Nanobody variants against an Aspergillus chitin-binding domain protein

The binder covers a mostly helical surface of the target, a chitin-binding type-2 domain-containing protein from Aspergillus. Glutamates and an arginine lie among small and hydrophobic side chains there, so the site offers both charged partners and nonpolar surface. The binder is a nanobody of 120 residues.

Target sequence: MPGSAQPIMGLTASPGHADATTNFQSQNDRSGGCTQPPPNNCDFYKQCLESRYHCGPSGYPIGFGQTFCEKSLVWRSKMSTSGQEWITKTMLCLQEELVPFANGSESQTCSELKQYALGTHAECYVRSGVCTLPIEDWGKILEIVGPALISAPENFKSAFETAGDCLKLYFWLLGKVFHGSTSSLD

Starting binder sequence: QLQLVESGGGLVQPGGSLRLSCEASGFTVKYYYVGWYRQAPGKQRELVAYITRDGSTNYADSVKGRFTISRDNAKNTVYLQMNSLRPEDTAIYYCAKIFSWRGEIAAFYWGKGTPVTVSS

Here is the predicted structure of the unmutated complex.
Amino acid sequence: MPGSAQPIMGLTASPGHADATTNFQSQNDRSGGCTQPPPNNCDFYKQCLESRYHCGPSGYPIGFGQTFCEKSLVWRSKMSTSGQEWITKTMLCLQEELVPFANGSESQTCSELKQYALGTHAECYVRSGVCTLPIEDWGKILEIVGPALISAPENFKSAFETAGDCLKLYFWLLGKVFHGSTSSLD
Amino acid sequence: QLQLVESGGGLVQPGGSLRLSCEASGFTVKYYYVGWYRQAPGKQRELVAYITRDGSTNYADSVKGRFTISRDNAKNTVYLQMNSLRPEDTAIYYCAKIFSWRGEIAAFYWGKGTPVTVSS
Repeated sequence: MPGSAQPIMGLTASPGHADATTNFQSQNDRSGGCTQPPPNNCDFYKQCLESRYHCGPSGYPIGFGQTFCEKSLVWRSKMSTSGQEWITKTMLCLQEELVPFANGSESQTCSELKQYALGTHAECYVRSGVCTLPIEDWGKILEIVGPALISAPENFKSAFETAGDCLKLYFWLLGKVFHGSTSSLD
Repeated sequence: QLQLVESGGGLVQPGGSLRLSCEASGFTVKYYYVGWYRQAPGKQRELVAYITRDGSTNYADSVKGRFTISRDNAKNTVYLQMNSLRPEDTAIYYCAKIFSWRGEIAAFYWGKGTPVTVSS
């Protein structure tokens, strides 16, 4: 049983309140930012996961986690207001789900870490509100989530089908990713 | 290739017992919240019980004292012991990988379900 009723991370801080200089850079020790990842920050993957597991550029911390996080920062300002909120929530969800692996309380091989972490992506996307985002965000969503979708399509299928109102987005993403088709959304 | 395979369902008289099993593959049950939902005909799927990473358990009010969830980490399996069964427990029971974030619980990965019928 968890010994405390500690608030979930993020409940004690406003979304977007902590920029890269206030929370993670001030928590730039491995225990601080590795237990409470700050919003809109990508240091977690290199400093907390790759430094422990050394999975390399094709492993999850660098090849997927860091990549998603950096693409999210690039695209965030160009998304709708709800899209920006989705990005911040999703970045936190993905990092917070990996805290037990970053602090060593859970021990995994690089393969097991990748399987676990990719399994959280679709759930975090849906829980953070991807299914309700306007069509104007879909191109940016594709750029951000494409690699995870390619690597674990069944996780997306299960989570998006359960969400119910995600089917159009899901099939649109599949069409763009697996058929290599042109960008039909402008 | 994440899978959840339920077994142990069947037909039982009121007051009887059943033990449901959920064998997981593609993930390690001890790292997640895992549990059971059920769906009676014409009703929405509802949470029955779950077990957390640290082994804490939670139950719906309608089953407290009658159902017990447990986990065998070596077999990567979660169990639901159902005692004192009632006709209203009739449902398809689904094992689920439960995602908990900031106090909100949801399940996005389900088994095929195992039917339980309590006839009276």

Numbering is sequential along each chain and follows no antibody scheme. At the start, CDR3 supplies most of the interface. Binder Phe99, Trp101 and Arg102 cover the area around target Cys93, Glu96 and Glu97, while binder Phe108 and Tyr109 extend from target Glu123 toward Asn155 and Thr162. In CDR1, Tyr31 and Tyr32 meet target Gln108 and Tyr116, respectively.

All structures and outcomes here are computed predictions, untested by experiment. Each round makes one mutation in the template, meaning the best design so far.

Round 1. The A106S mutation is predicted to be an affinity-enhancing change. In CDR3, Ala106 rests against target Arg127, and serine turns that contact into a hydrogen bond, plausibly a better match for a charged neighbour. The pose shifts, so that the backbone of binder Trp101 also bonds to this arginine while binder Phe108 loses contact with it. Ser106 enters the template.

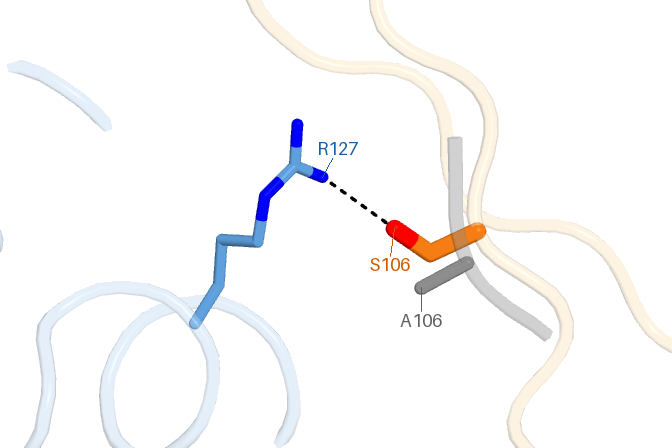
A106S beside target Arg127, with the old side chain in gray, the new one in orange and the target residue in blue. Here and below, any dashes link polar atoms that lie close in one sampled model; the text follows the consensus of the predictions, so the two can differ.

Round 2. The binder bearing W101F is predicted to engage the target far less tightly than the template does. Binder Trp101 lies against target Lys89, Leu92, Cys93 and Arg127 and hydrogen-bonds to Glu96. Phenylalanine is smaller and lacks the indole NH, which may matter, but the variant yields no reliable pose to inspect. Trp101 stays.

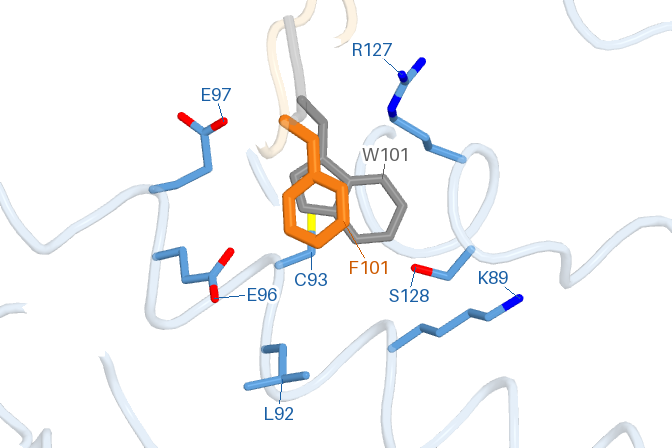
W101F among target Lys89, Leu92, Cys93, Glu96 and Arg127.

Round 3. The Y32F mutation boosts predicted affinity for the target. In the template, Tyr32 of CDR1 only grazes target Gln115 and Gly119, whereas phenylalanine settles against Tyr116 and Gly119. Removing the hydroxyl may let the ring sit closer to the helix. Binder Thr28, Tyr31 and Arg53 gain polar contacts with target Gln115, Glu112 and Glu106, respectively, although binder Trp101 leaves target Leu92. Phe32 is carried forward.

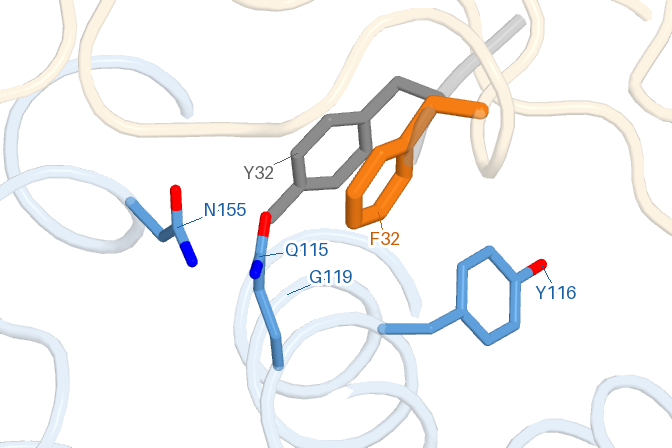
Y32F with target Gln115, Tyr116, Gly119 and Asn155.

Round 4. W101M is, in the model, a strongly affinity-reducing change. It removes the CDR3 indole that contacts target Lys89, Cys93 and Arg127 and bonds to Glu96. No dependable pose emerges, but the result suggests that a flexible hydrophobic chain cannot replace a broad ring with a hydrogen-bond donor. The template is unchanged.

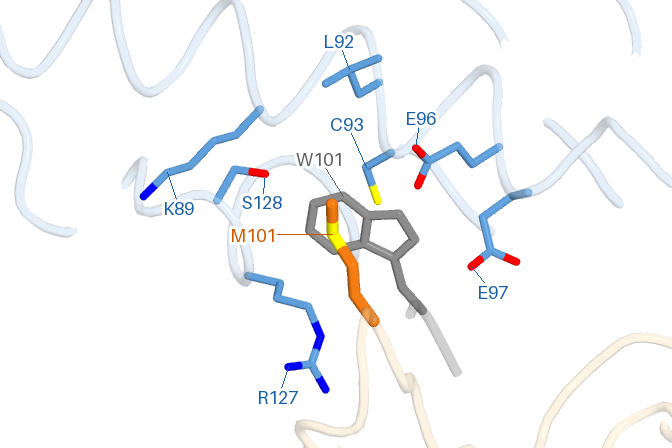
W101M among target Lys89, Cys93, Glu96 and Arg127.

Round 5. With F99R, the binder is expected to hold the target much less tightly than the template does. Phe99 of CDR3 occupies a patch formed by target Cys93, Glu97, Thr120, Glu123, Cys124 and Arg127. Despite the nearby glutamates, the arginine variant cannot be placed with confidence. The patch probably favors a nonpolar ring over a charge, and Phe99 stays.

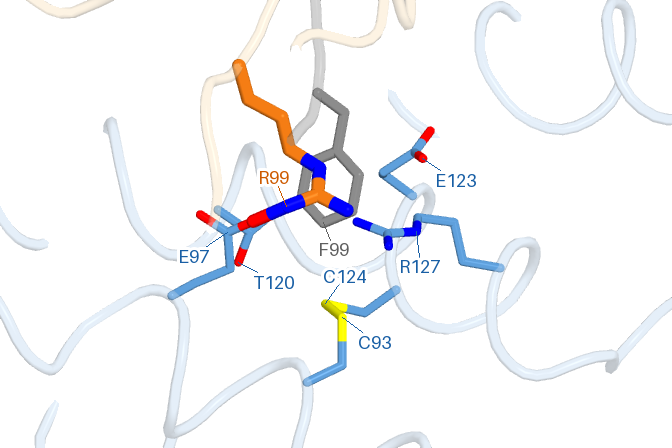
F99R with target Cys93, Glu97, Glu123, Cys124 and Arg127.

Round 6. The Y31L mutation greatly boosts computed affinity. Tyr31 of CDR1 touches target Gln108 and hydrogen-bonds to Glu112, whereas leucine lies against Glu112 and Gln115 in a shifted pose. Binder Lys30 gains a salt bridge to target Glu112, and binder Phe32 reaches target Gln115. The smaller side chain seems to let the whole loop seat better, outweighing the lost hydrogen bond. Leu31 joins the template.

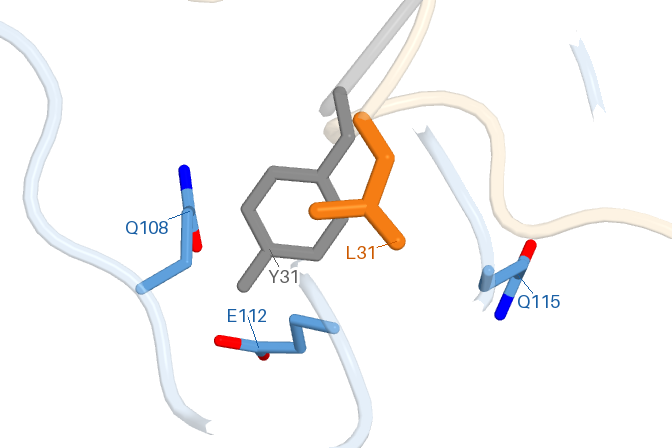
Y31L with target Gln108, Glu112 and Gln115.

Round 7. S100V is predicted to be an affinity-neutral change. Serine and valine alike only brush target Glu97, so this CDR3 position apparently has little to gain from extra hydrophobicity. The template keeps Ser100.

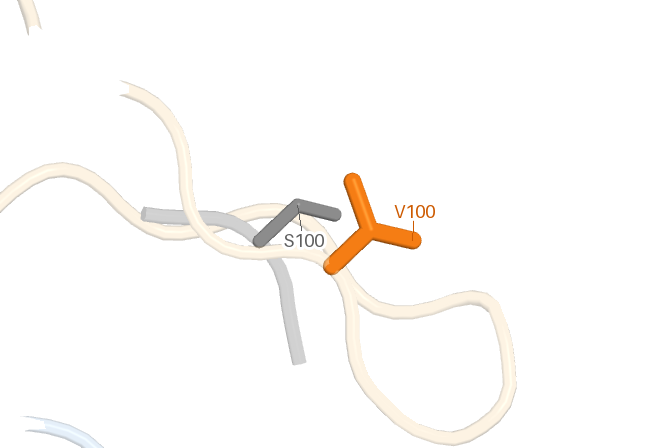
S100V, with no target residue near enough to be drawn.

Round 8. The binder bearing E104Q is modelled to engage the target about as tightly as the template does. Glu104 of CDR3 holds target Arg127 through a salt bridge and a backbone hydrogen bond. Glutamine keeps only the backbone bond, which suggests that the charge pair adds little. Glu104 is retained.

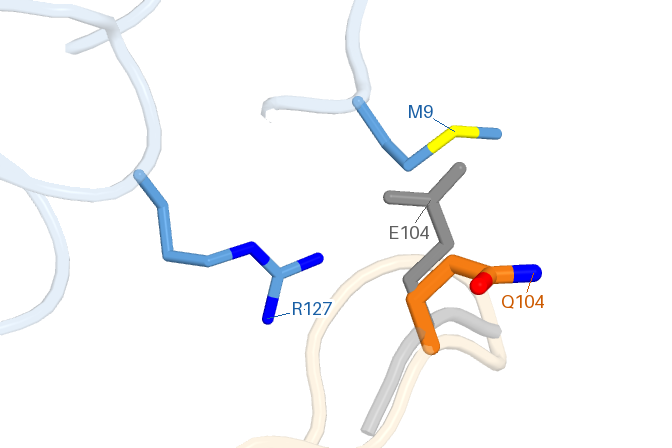
E104Q with target Met9 and Arg127.

Round 9. The E104V mutation spares predicted affinity. Valine gives up the salt bridge to target Arg127 but leans against that residue and preserves the backbone bond. As with glutamine, the useful contact appears to come from the binder's main chain. The template stands.

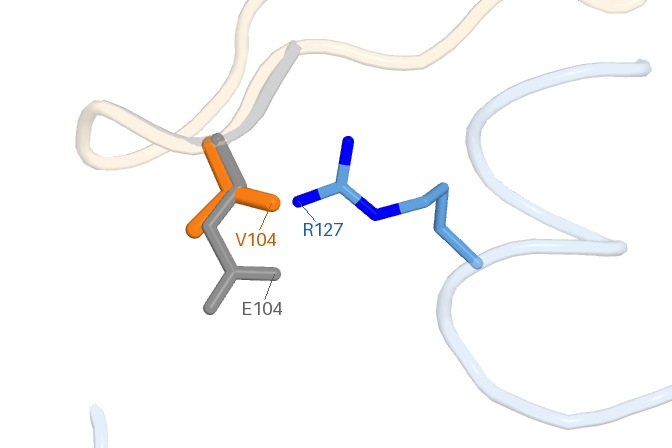
E104V beside target Arg127.

Round 10. For the modelled complex, S100Y is an affinity-neutral change. Binder Ser100 scarcely reaches target Glu97, and tyrosine makes only glancing contact with target Pro15 and Glu97, although the pose moves. There seems to be room for bulk here but no reward for it, and Ser100 stays.

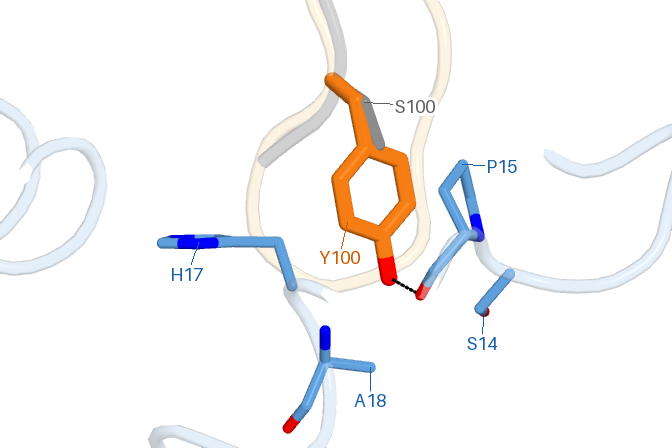
S100Y near target Ser14, Pro15, His17 and Ala18, with the old binder laid onto the new pose.

Round 11. The binder bearing F27N is predicted to engage the target less tightly than the template does. Asparagine makes closer contact with target Gln115 than Phe27 of CDR1 does. However, binder Thr28 and Phe108 lose hydrogen bonds to target Gln115 and Thr162, respectively, and binder Phe32 leaves target Gly119. Phe27 may support the loop's shape from within, and it is kept.

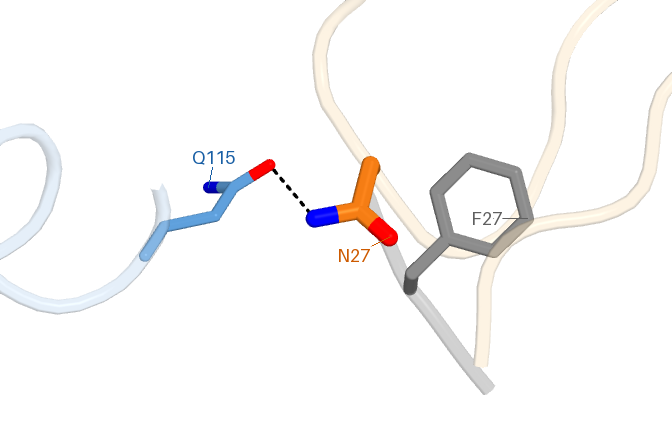
F27N beside target Gln115.

Round 12. The F32K mutation severely compromises predicted affinity. Binder Phe32 covers target Gln115, Tyr116 and Gly119, whereas lysine forms a salt bridge with target Glu97 and both touches and hydrogen-bonds to Tyr116. The pose shifts, costing binder Thr28 its backbone bond to target Gln115, and binder Lys30 and Leu31 their contacts with target Glu112. The new polar contacts apparently cannot make up for unseating CDR1. Phe32 remains.

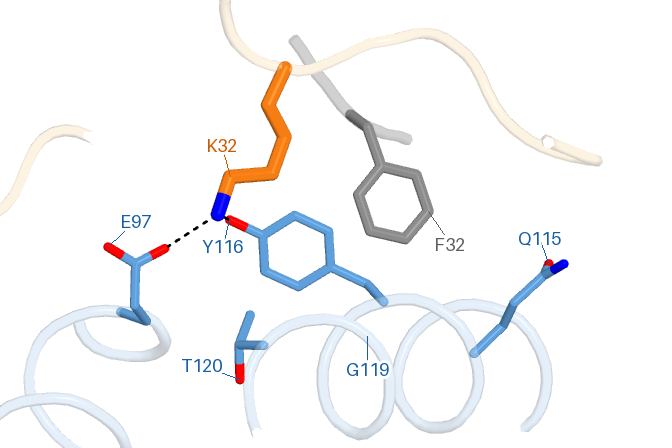
F32K with target Glu97, Gln115, Tyr116 and Gly119.

Round 13. F99Y is computed to be a strongly affinity-reducing change. The ring still meets target Glu97, Glu123, Cys124 and Arg127, but loses Cys93 and Thr120 as the pose moves. Binder Lys97 and Tyr109 lose hydrogen bonds to the target backbone at Gly119 and Asn155, and binder Phe32 leaves target Gln115. The patch seems too snug for an added hydroxyl, and the template keeps Phe99.

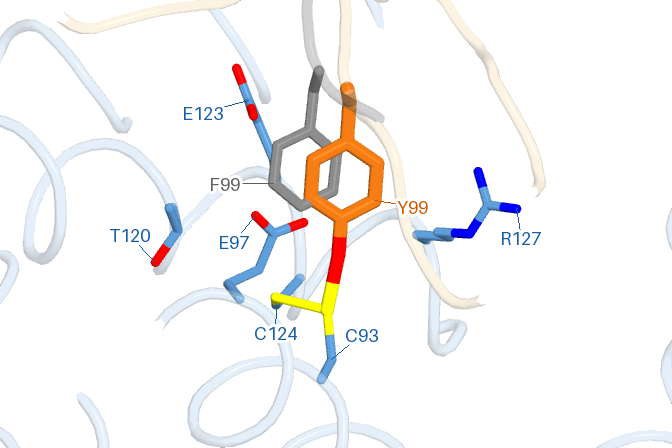
F99Y with target Cys93, Glu97, Thr120, Glu123, Cys124 and Arg127.

Round 14. With W101F made in the present template, the binder is expected to engage the target less tightly. Phenylalanine contacts target Cys93, Glu96, Glu97 and Arg127, but lacks tryptophan's hydrogen bond to Glu96 and its backbone bond to Arg127. Binder Phe108 also parts from that arginine. The penalty is milder than in round 2, perhaps because the altered CDR1 now steadies the complex. Trp101 stays.

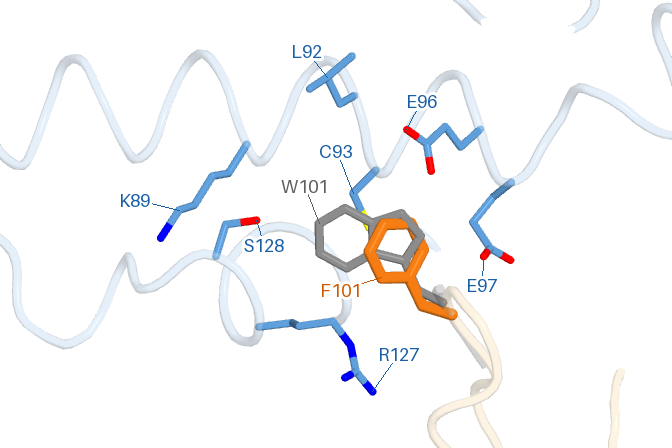
W101F among target Cys93, Glu96, Glu97 and Arg127.

Round 15. The F99A mutation sharply compromises modelled affinity. Where the phenyl ring fills its patch, alanine only skims target Glu97, Glu123 and Arg127. The pose shifts, and binder Phe32, Lys97 and Trp101 lose contacts with target Gln115, Gly119 and Arg127, respectively, the last being a backbone hydrogen bond. Phe99 probably helps position both CDR1 and CDR3, and it is retained.

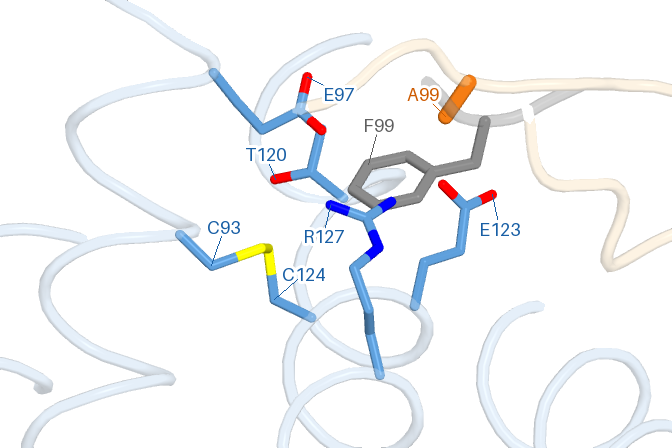
F99A with target Cys93, Glu97, Glu123 and Arg127.

Round 16. R102Y is predicted to be an affinity-reducing change. Arg102 of CDR3 forms a salt bridge with target Glu96. Tyrosine rests on that glutamate and hydrogen-bonds to it in a shifted pose, but a neutral donor seems a poorer partner than a positive charge. The template is unchanged.

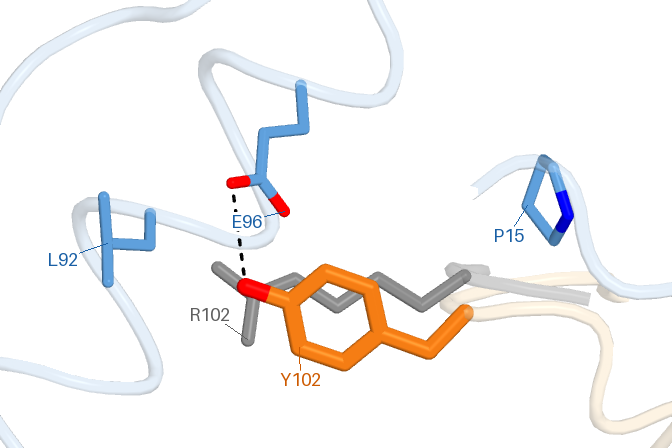
R102Y near target Pro15, Leu92 and Glu96, with the old binder laid onto the new pose.

Round 17. The binder bearing A107R is computed to engage the target far less tightly than the template does. Ala107 of CDR3 has only marginal contact with target Thr162, and the variant gives no trustworthy pose, so the contacts do not explain the loss. Arginine may crowd the interface or distort the loop. Ala107 stays.

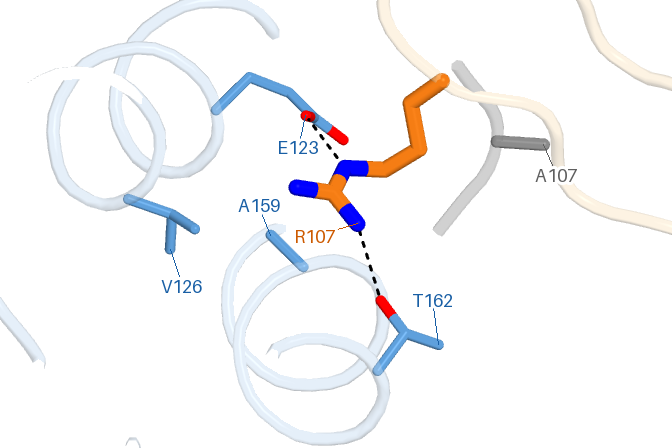
A107R with target Glu123, Val126, Ala159 and Thr162.

The best design overall is the template from round 6, which carries Y31L, Y32F and A106S. It is predicted to bind far better than the start, and its interface is modelled with confidence.

Final binder sequence: QLQLVESGGGLVQPGGSLRLSCEASGFTVKLFYVGWYRQAPGKQRELVAYITRDGSTNYADSVKGRFTISRDNAKNTVYLQMNSLRPEDTAIYYCAKIFSWRGEISAFYWGKGTPVTVSS

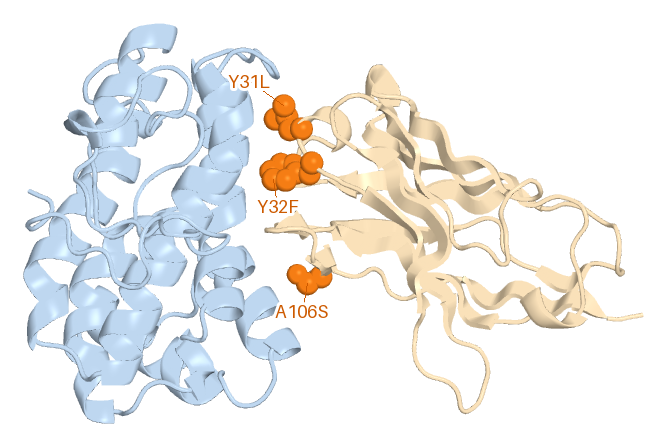
The whole final complex, with the target in pale blue, the binder in pale orange and the side chains that differ from the start as orange spheres.

Against this target, the predictions favor an aromatic core in CDR3: phenylalanine at binder position 99, between target Cys93 and Glu123, and tryptophan at 101, bonding to target Glu96. They also favor arginine at binder position 102 for that glutamate, and serine at 106 for target Arg127. Binder Arg53, Lys97, Phe108 and Tyr109 extend the interface, though no round tests them.

In CDR1, the predictions favor leucine at 31 and phenylalanine at 32, nonpolar side chains lying along the target helix from Glu112 to Gly119, with binder Phe27 left in place. Binder positions 100 and 104 tolerate the substitutions tried. The changes to avoid are a positive charge at 32 or 99, arginine at 107, a hydroxyl or a small side chain at 99, and loss of the indole at 101. A new polar contact is a poor trade in these models when it pulls neighbouring residues off the target.